The target is a helix-turn-helix domain-containing protein, or possibly a single domain of it. The site spans several helices, their neighbouring loops and the C-terminal tail, and the binder is a 122-residue nanobody.

Target sequence: MEKYLTSNSVCEMFHISKRTLNRWQEKTPWGVPFPAPAFGSDGGTMKRYLTTEVIAWEEKCQVSEPVKKAI

Starting nanobody: EVQVVESGGGLVQPGGSLRLSCAASGFSSGSTVMGMGWYRQAPGNQHERVAYIMKGGITNYPDSVKGRFTISRDNAKNTGYLQMNSLKSEDTAVYYCATQILDDDDTLYEYWGQGTQVTVSS

A model of the two together, with the target as the first chain:
Amino acid sequence: MEKYLTSNSVCEMFHISKRTLNRWQEKTPWGVPFPAPAFGSDGGTMKRYLTTEVIAWEEKCQVSEPVKKAI
Amino acid sequence: EVQVVESGGGLVQPGGSLRLSCAASGFSSGSTVMGMGWYRQAPGNQHERVAYIMKGGITNYPDSVKGRFTISRDNAKNTGYLQMNSLKSEDTAVYYCATQILDDDDTLYEYWGQGTQVTVSS
Repeated sequence: MEKYLTSNSVCEMFHISKRTLNRWQEKTPWGVPFPAPAFGSDGGTMKRYLTTEVIAWEEKCQVSEPVKKAI
Repeated sequence: EVQVVESGGGLVQPGGSLRLSCAASGFSSGSTVMGMGWYRQAPGNQHERVAYIMKGGITNYPDSVKGRFTISRDNAKNTGYLQMNSLKSEDTAVYYCATQILDDDDTLYEYWGQGTQVTVSS
């Protein structure tokens, strides 16, 4: 398992856009913000996310209720 | 319209195995199946979640089925599976698939199937 994920890898993993990934830094539909990059920034060094933090985020989301239910 | 359809239920002897399938369709091309869960309900009981998988691959199971049930998904077909091994009479229930779909507006919707009966009886 890779220690770090790039923004592209995160987006491919969840089938989301980078715009969505940026919004997820503040909040997600599960009410748990996506982890901030371990290092890197827009316009600088490429962002890197810790794989362990992404896993922990998914685990927290699994105990949360969805924001909306369908008809 | 979005549809969620379960299949694979039936009658099986204790110690046997069944594989349930869950197919989600009818959602827009801009939408993504982010999560899929299997729930069961026996007469007189509330729904119990027995498996959950997110698109990133993380799974969750309650102790009652851990080690016996395995959830998986085929991302290309938006289809999920519940492999149930070492079945016990206590596993007898209607099993429901619930899918969580993320739309273009970053809104998560949850859709439920009609359920499939699993009966474990000697």

All structures and changes in binding described here are computed, not measured in a lab. Residues are numbered sequentially along each chain, not by an antibody scheme. Each step is compared with the working design, the best variant up to that point.

## Step 1: Position 100

Does Q100I leave binding unchanged? No, predicted binding goes down. Gln100 in CDR3 only grazes the target's Trp30 and Pro66, yet with isoleucine the nanobody has no reliable placement. Such light contacts do not explain the loss.

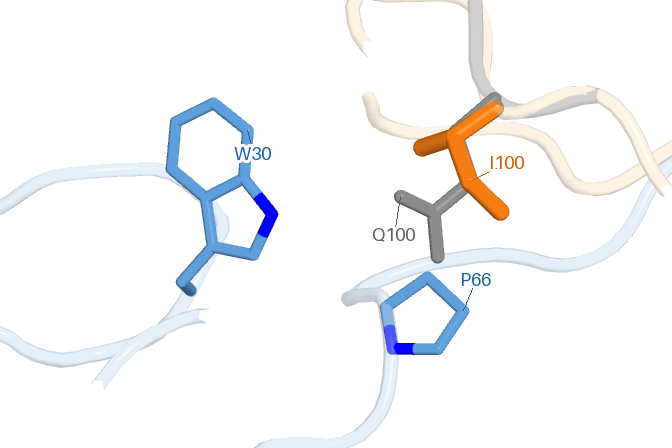
Q100I laid onto the earlier design's pose, with the old side chain gray, the new one orange and target Trp30 and Pro66 blue. The close-ups each come from a single predicted structure, whose polar contacts are dashed; the discussion ignores those that don't recur across predictions.

## Step 2: Position 52

Is Y52M better, worse or a tie? A predicted tie, so Tyr52 stays. Both side chains rest against the target's Gln62, suggesting that this CDR2 contact needs no aromatic ring. Elsewhere, binder Gln100 gains a hydrogen bond to target Trp30, while binder Met54 loses target Trp57 and Cys61.

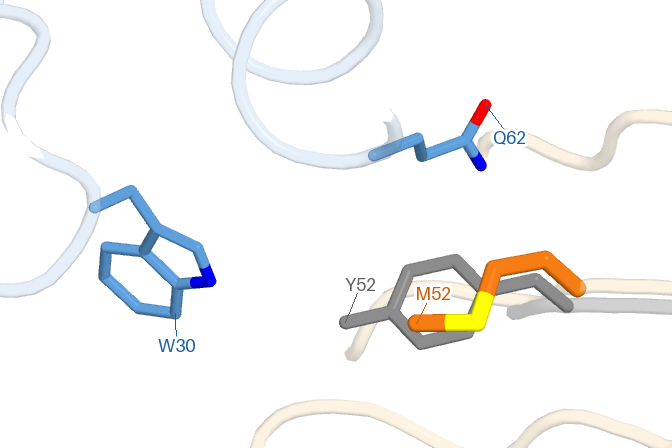
Y52M beside target Trp30 and Gln62.

## Step 3: Positions 106 and 108

Is there any binding penalty from D106R with L108V? Yes, a penalty is predicted, and the pose becomes uncertain. In CDR3, Asp106 makes a salt bridge to target Arg23 and a hydrogen bond to Trp24, while Leu108 lies against target Pro29, Trp30 and Pro66. Arginine could repel Arg23 and valine could fall short of its neighbours, but the effects cannot be separated.

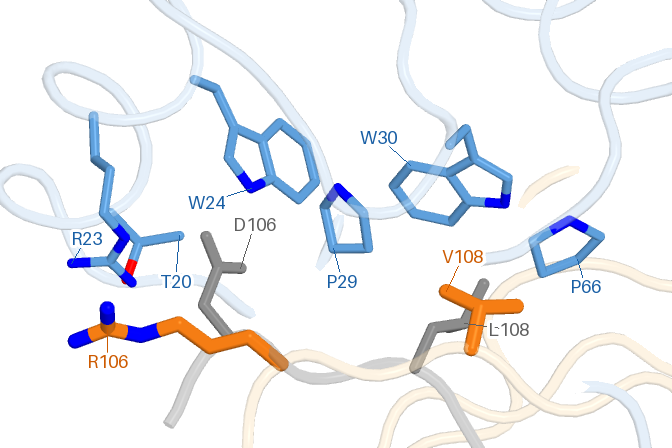
D106R and L108V with target Arg23, Trp24, Pro29, Trp30 and Pro66.

## Step 4: Position 54

Is M54L positive, negative or null for affinity? Negative, by prediction. Met54 in CDR2 nestles among the target's Trp30, Trp57, Glu58, Cys61 and Gln62, and the leucine variant cannot be placed with confidence. Leucine is also hydrophobic, so its branched shape may be the difficulty where a slender, flexible chain fits.

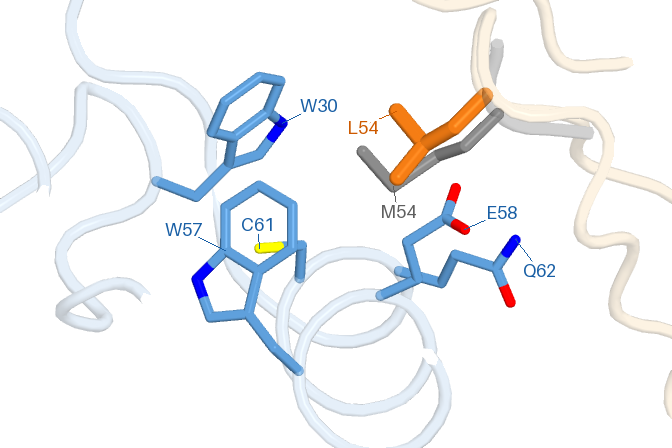
M54L among target Trp30, Trp57, Glu58, Cys61 and Gln62.

## Step 5: Positions 106 and 110

Do D106Y and E110L leave binding unchanged? No, modelled binding falls, and no dependable pose emerges. Tyrosine cannot keep Asp106's salt bridge to target Arg23, and Glu110 in CDR3 had brushed the target's tail, including Lys68 and Lys69. Removing negative charges beside these positive residues may hurt, though neither substitution can be singled out.

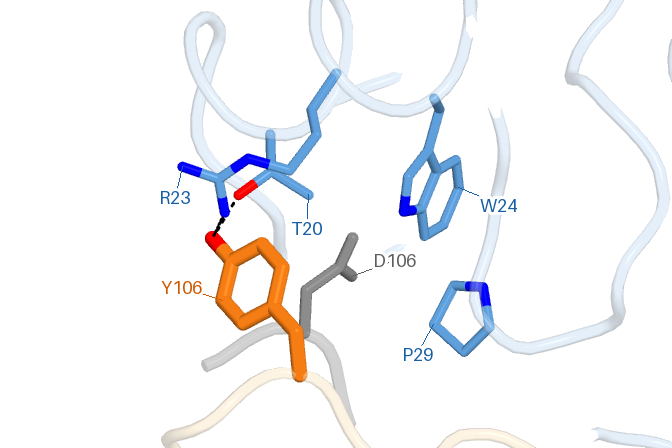
D106Y with target Thr20, Arg23, Trp24 and Pro29.

## Step 6: Positions 52 and 57

Is Y52L with G57Y better, worse or a tie? Worse in the prediction, with the binding geometry unresolved. Beforehand, binder Tyr52 meets target Gln62, and binder Gly57 just reaches target Glu58. Since methionine is tolerated at 52, suspicion falls on replacing a flexible glycine with a bulky ring, but leucine could also contribute.

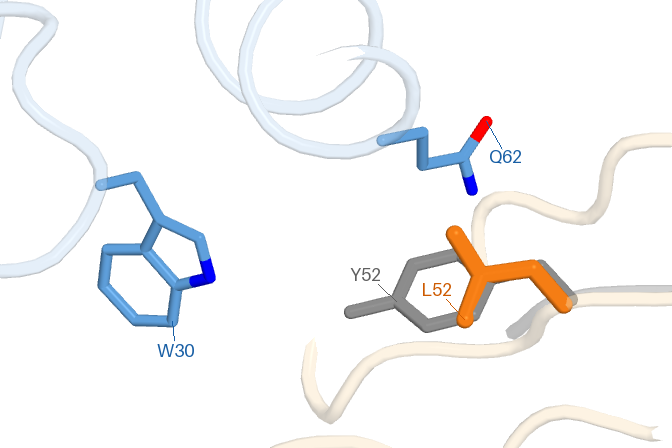
Y52L beside target Trp30 and Gln62.

## Step 7: Positions 102 and 108

Any binding penalty from L102M with L108W? Yes, a computed one, and the variant has no trustworthy pose. Binder Leu102 skims target Ile16, Trp24 and Pro29, while Leu108 sits against target Pro29, Trp30 and Pro66. Tryptophan may be too large for that spot, although its effect is not isolated.

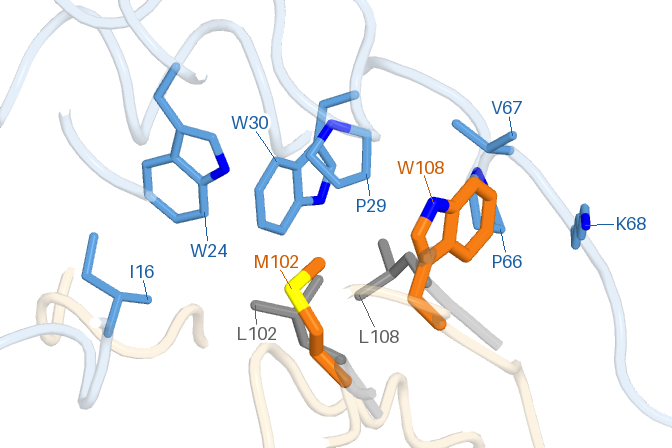
L102M and L108W laid onto the earlier design's pose, near target Ile16, Trp24, Pro29, Trp30 and Pro66.

## Step 8: Positions 55 and 106

Is K55R with D106N positive, negative or null for affinity? Positive, the prediction says, and both enter the working design. Arg55 in CDR2 touches target Phe14 and His15, as lysine did. Asn106 gives up the salt bridge to target Arg23, keeps the hydrogen bond to Trp24 and gains contact with Pro29. A neutral amide may suit this partly nonpolar patch, but the credit belongs to the pair.

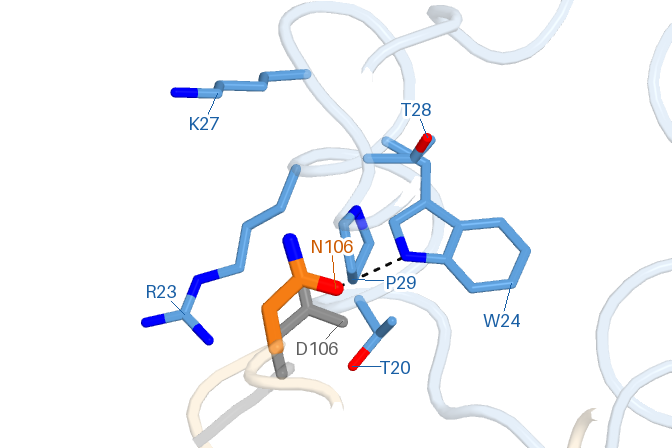
D106N with target Arg23, Trp24, Lys27 and Pro29.

## Step 9: Position 55

Does R55F leave binding unchanged? No, binding is expected to weaken. Phenylalanine meets the same target residues as arginine, Phe14 and His15, so the contacts offer no explanation. The lost positive charge is one possible cause.

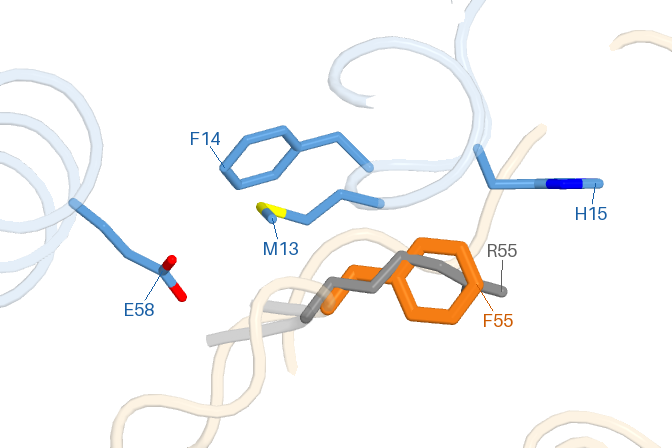
R55F with target Met13, Phe14, His15 and Glu58.

## Step 10: Position 52

Does Y52I come out better, worse or tied? Tied in predicted binding, and tyrosine is retained. Isoleucine hardly reaches target Gln62, which the tyrosine leaned on, but binder Met54 picks up that contact. Close packing from position 52 seems dispensable.

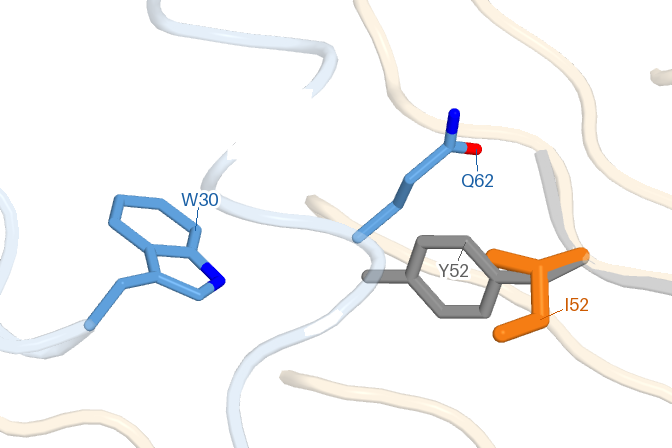
Y52I beside target Trp30 and Gln62.

## Step 11: Position 102

Does L102V carry a binding penalty? Yes, a predicted one. Leucine lightly touches target Ile16, Thr20, Trp24 and Pro29, whereas valine settles against Pro29 alone. Binder Leu108 and Tyr109 also lose target Pro66 and Lys69, respectively, so the shorter side chain may shift CDR3 away from the tail.

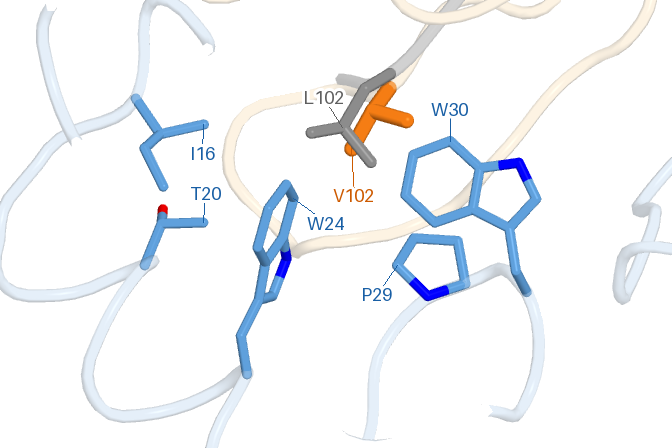
L102V with target Ile16, Thr20, Trp24 and Pro29.

## Step 12: Positions 108 and 109

Is L108A with Y109R positive, negative or null for affinity? Negative, as computed. Of leucine's target partners, Pro29, Trp30 and Pro66, alanine keeps only Pro29. Binder Tyr109 had lain against target Lys69 and Ile71, while arginine finds no lasting partner. Reduced nonpolar contact across the pair is a plausible cause.

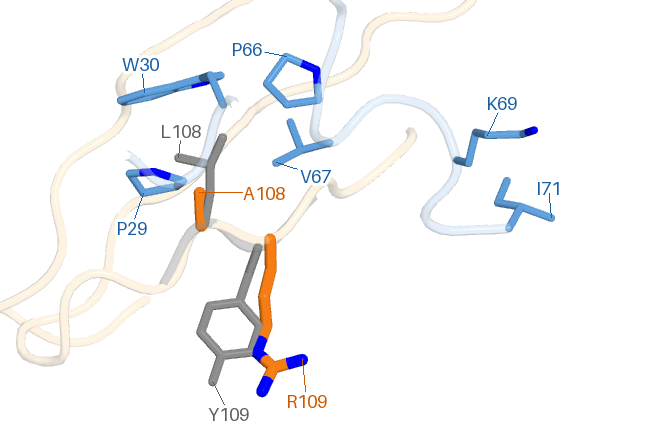
L108A and Y109R with target Pro29, Trp30, Pro66, Lys69 and Ile71.

## Step 13: Position 108

Does L108K leave binding unchanged? Yes, predicted binding is about the same, and Leu108 stays. Lysine loses target Pro66 but keeps Pro29 and Trp30, perhaps because its hydrocarbon stem stands in for leucine. The pose also shifts, bringing binder Tyr39 against target Val63, which may compensate.

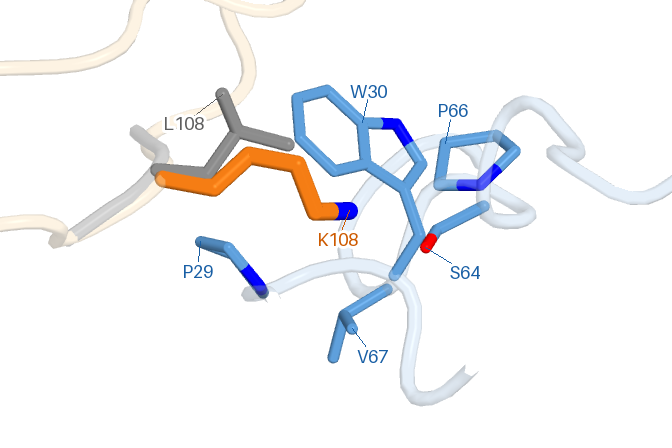
L108K with target Pro29, Trp30 and Pro66.

## Step 14: Position 109

Is Y109H better, worse or a tie? A modelled tie, so Tyr109 remains. Histidine gives up tyrosine's contacts with target Lys69 and Ile71 without forming stable replacements. These tail contacts apparently add little, which hints that L108A matters more in step 12, although arginine at 109 could behave differently from histidine.

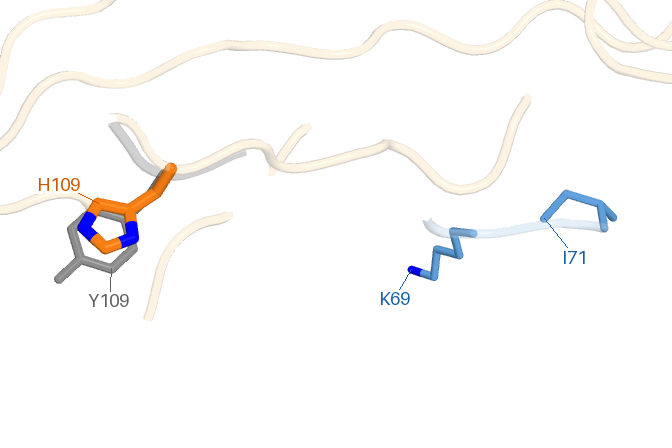
Y109H beside target Lys69 and Ile71.

## Step 15: Positions 54 and 58

Any binding penalty from M54H with I58L? Yes, predicted binding drops. His54 keeps methionine's contacts with target Trp30, Trp57 and Glu58, adding Phe14 and a hydrogen bond to Glu58. Binder Leu58 reproduces isoleucine's contacts with target Glu58, Glu59 and Gln62. The contacts do not account for the drop, though burying a polar ring at 54 could be costly.

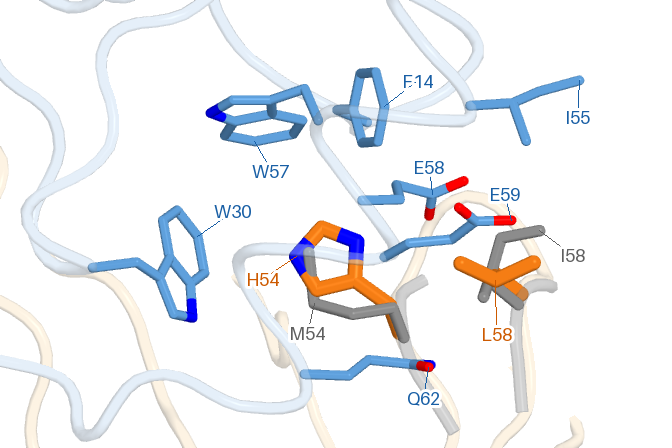
M54H and I58L with target Phe14, Trp30, Trp57, Glu58, Glu59 and Gln62.

## Step 16: Position 56

Is G56L positive, negative or null for affinity? Positive in the prediction, and it joins the working design. Gly56 in CDR2 offers only a backbone hydrogen bond to target Glu58. Leucine keeps that bond and reaches the target's Met13, Phe14, Val54 and Ile55, probably covering hydrophobic surface that glycine leaves open. Next door, binder Arg55 gains hydrogen bonds to target Met13 and Glu58.

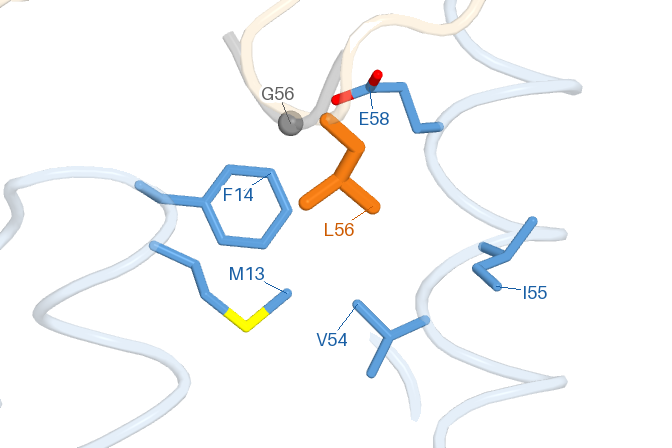
G56L among target Met13, Phe14, Val54, Ile55 and Glu58.

## Step 17: Position 58

Does I58N leave binding unchanged? No, predicted binding goes up, and Asn58 is carried forward. Isoleucine lay along target Ile55, Glu58, Glu59 and Gln62. Asparagine touches less, staying against Glu59, but its side chain hydrogen-bonds to Glu58, and the backbone of binder Thr59 now bonds to target Gln62. An amide plausibly suits this acidic, polar stretch better than a hydrocarbon does.

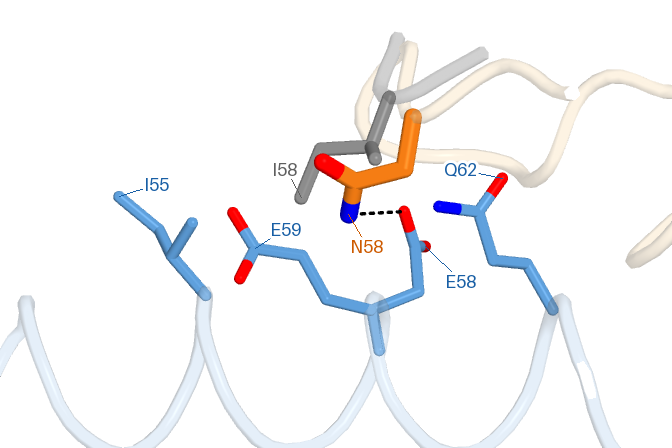
I58N with target Ile55, Glu58, Glu59 and Gln62.

## Step 18: Position 55

Does R55M come out better, worse or tied? Worse, as modelled. Methionine keeps the contact with target Phe14 and the backbone bond to Glu58, and adds His15, but loses arginine's hydrogen bond to the backbone of target Met13. Like phenylalanine earlier, it also removes a positive charge, which may be the common cause.

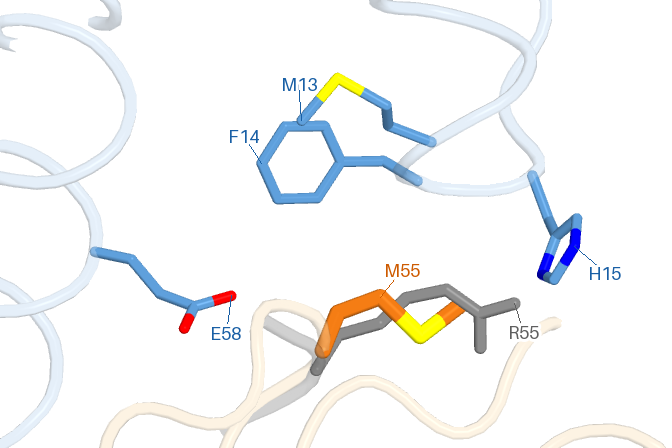
R55M with target Met13, Phe14, His15 and Glu58.

## Step 19: Position 55

Is there any binding penalty from R55K? None; it is a predicted bonus, and lysine returns to the working design. It keeps the contact with target Phe14 and the backbone bond to Glu58, while binder Met54 regains target Cys61. Lysine also lacks the bond to target Met13, so that bond appears unnecessary. Charge may separate lysine and arginine from the neutral variants, but the contacts do not clearly explain lysine's advantage.

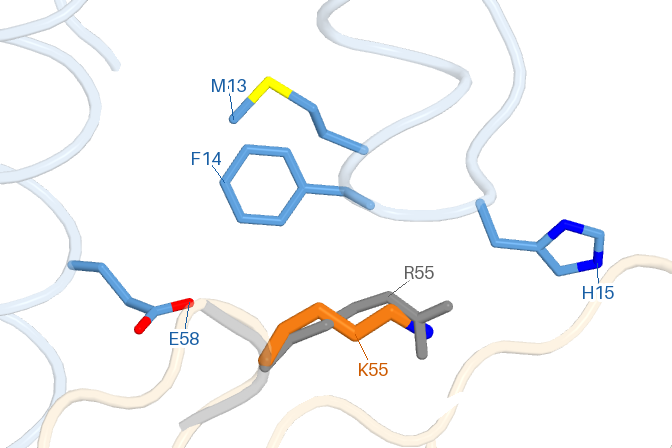
R55K with target Met13, Phe14, His15 and Glu58.

## What does this target want from a binder?

The best design overall comes from step 19. It differs from the start by G56L, I58N and D106N, and is predicted to bind far better, with a confidently modelled interface.

Final sequence: EVQVVESGGGLVQPGGSLRLSCAASGFSSGSTVMGMGWYRQAPGNQHERVAYIMKLGNTNYPDSVKGRFTISRDNAKNTGYLQMNSLKSEDTAVYYCATQILDDDNTLYEYWGQGTQVTVSS

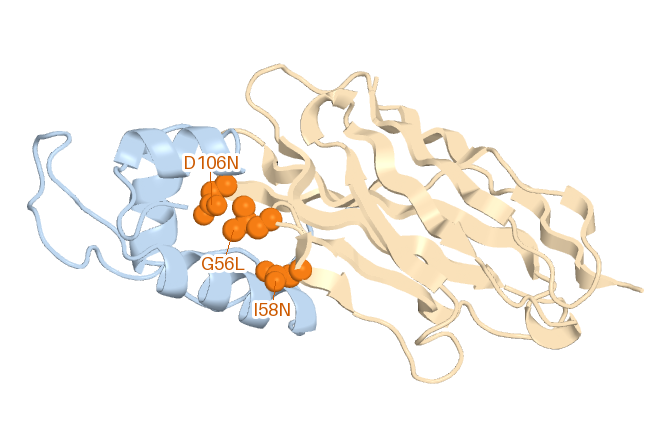
The final complex, with the target pale blue, the binder pale orange and the side chains that differ from the start as orange spheres.

In CDR2, the predictions favor a flexible methionine at 54 against target Trp30 and Cys61, a positive residue at 55, preferably lysine, and a hydrophobic leucine at 56 over target Met13 and Phe14. At 58 they favor a polar asparagine, which joins the backbones of binder residues 55 and 56 in hydrogen-bonding to target Glu58. In CDR1, Thr32 and Met34 meet target Phe14 and nearby residues, but no step tests them.

In CDR3, the predictions favor keeping Gln100, with leucines at 102 and 108 around target Trp24, Pro29 and Trp30, although lysine ties at 108. A small polar residue at 106, asparagine in the best design, hydrogen-bonds to target Trp24. Binder Asp105 and Glu110 supply salt bridges to target Arg23 and Lys68, respectively.

Binder positions 52 and 109 tolerate the single substitutions tried. The predictions argue against leucine at 54, hydrophobic residues at 55, isoleucine at 100 and valine at 102. Paired substitutions also cast doubt, less firmly, on histidine at 54, bulky residues at 57 or 106, and much smaller or larger ones at 108. Overall, they favor matching the shape and polarity of each patch over simply adding contacts.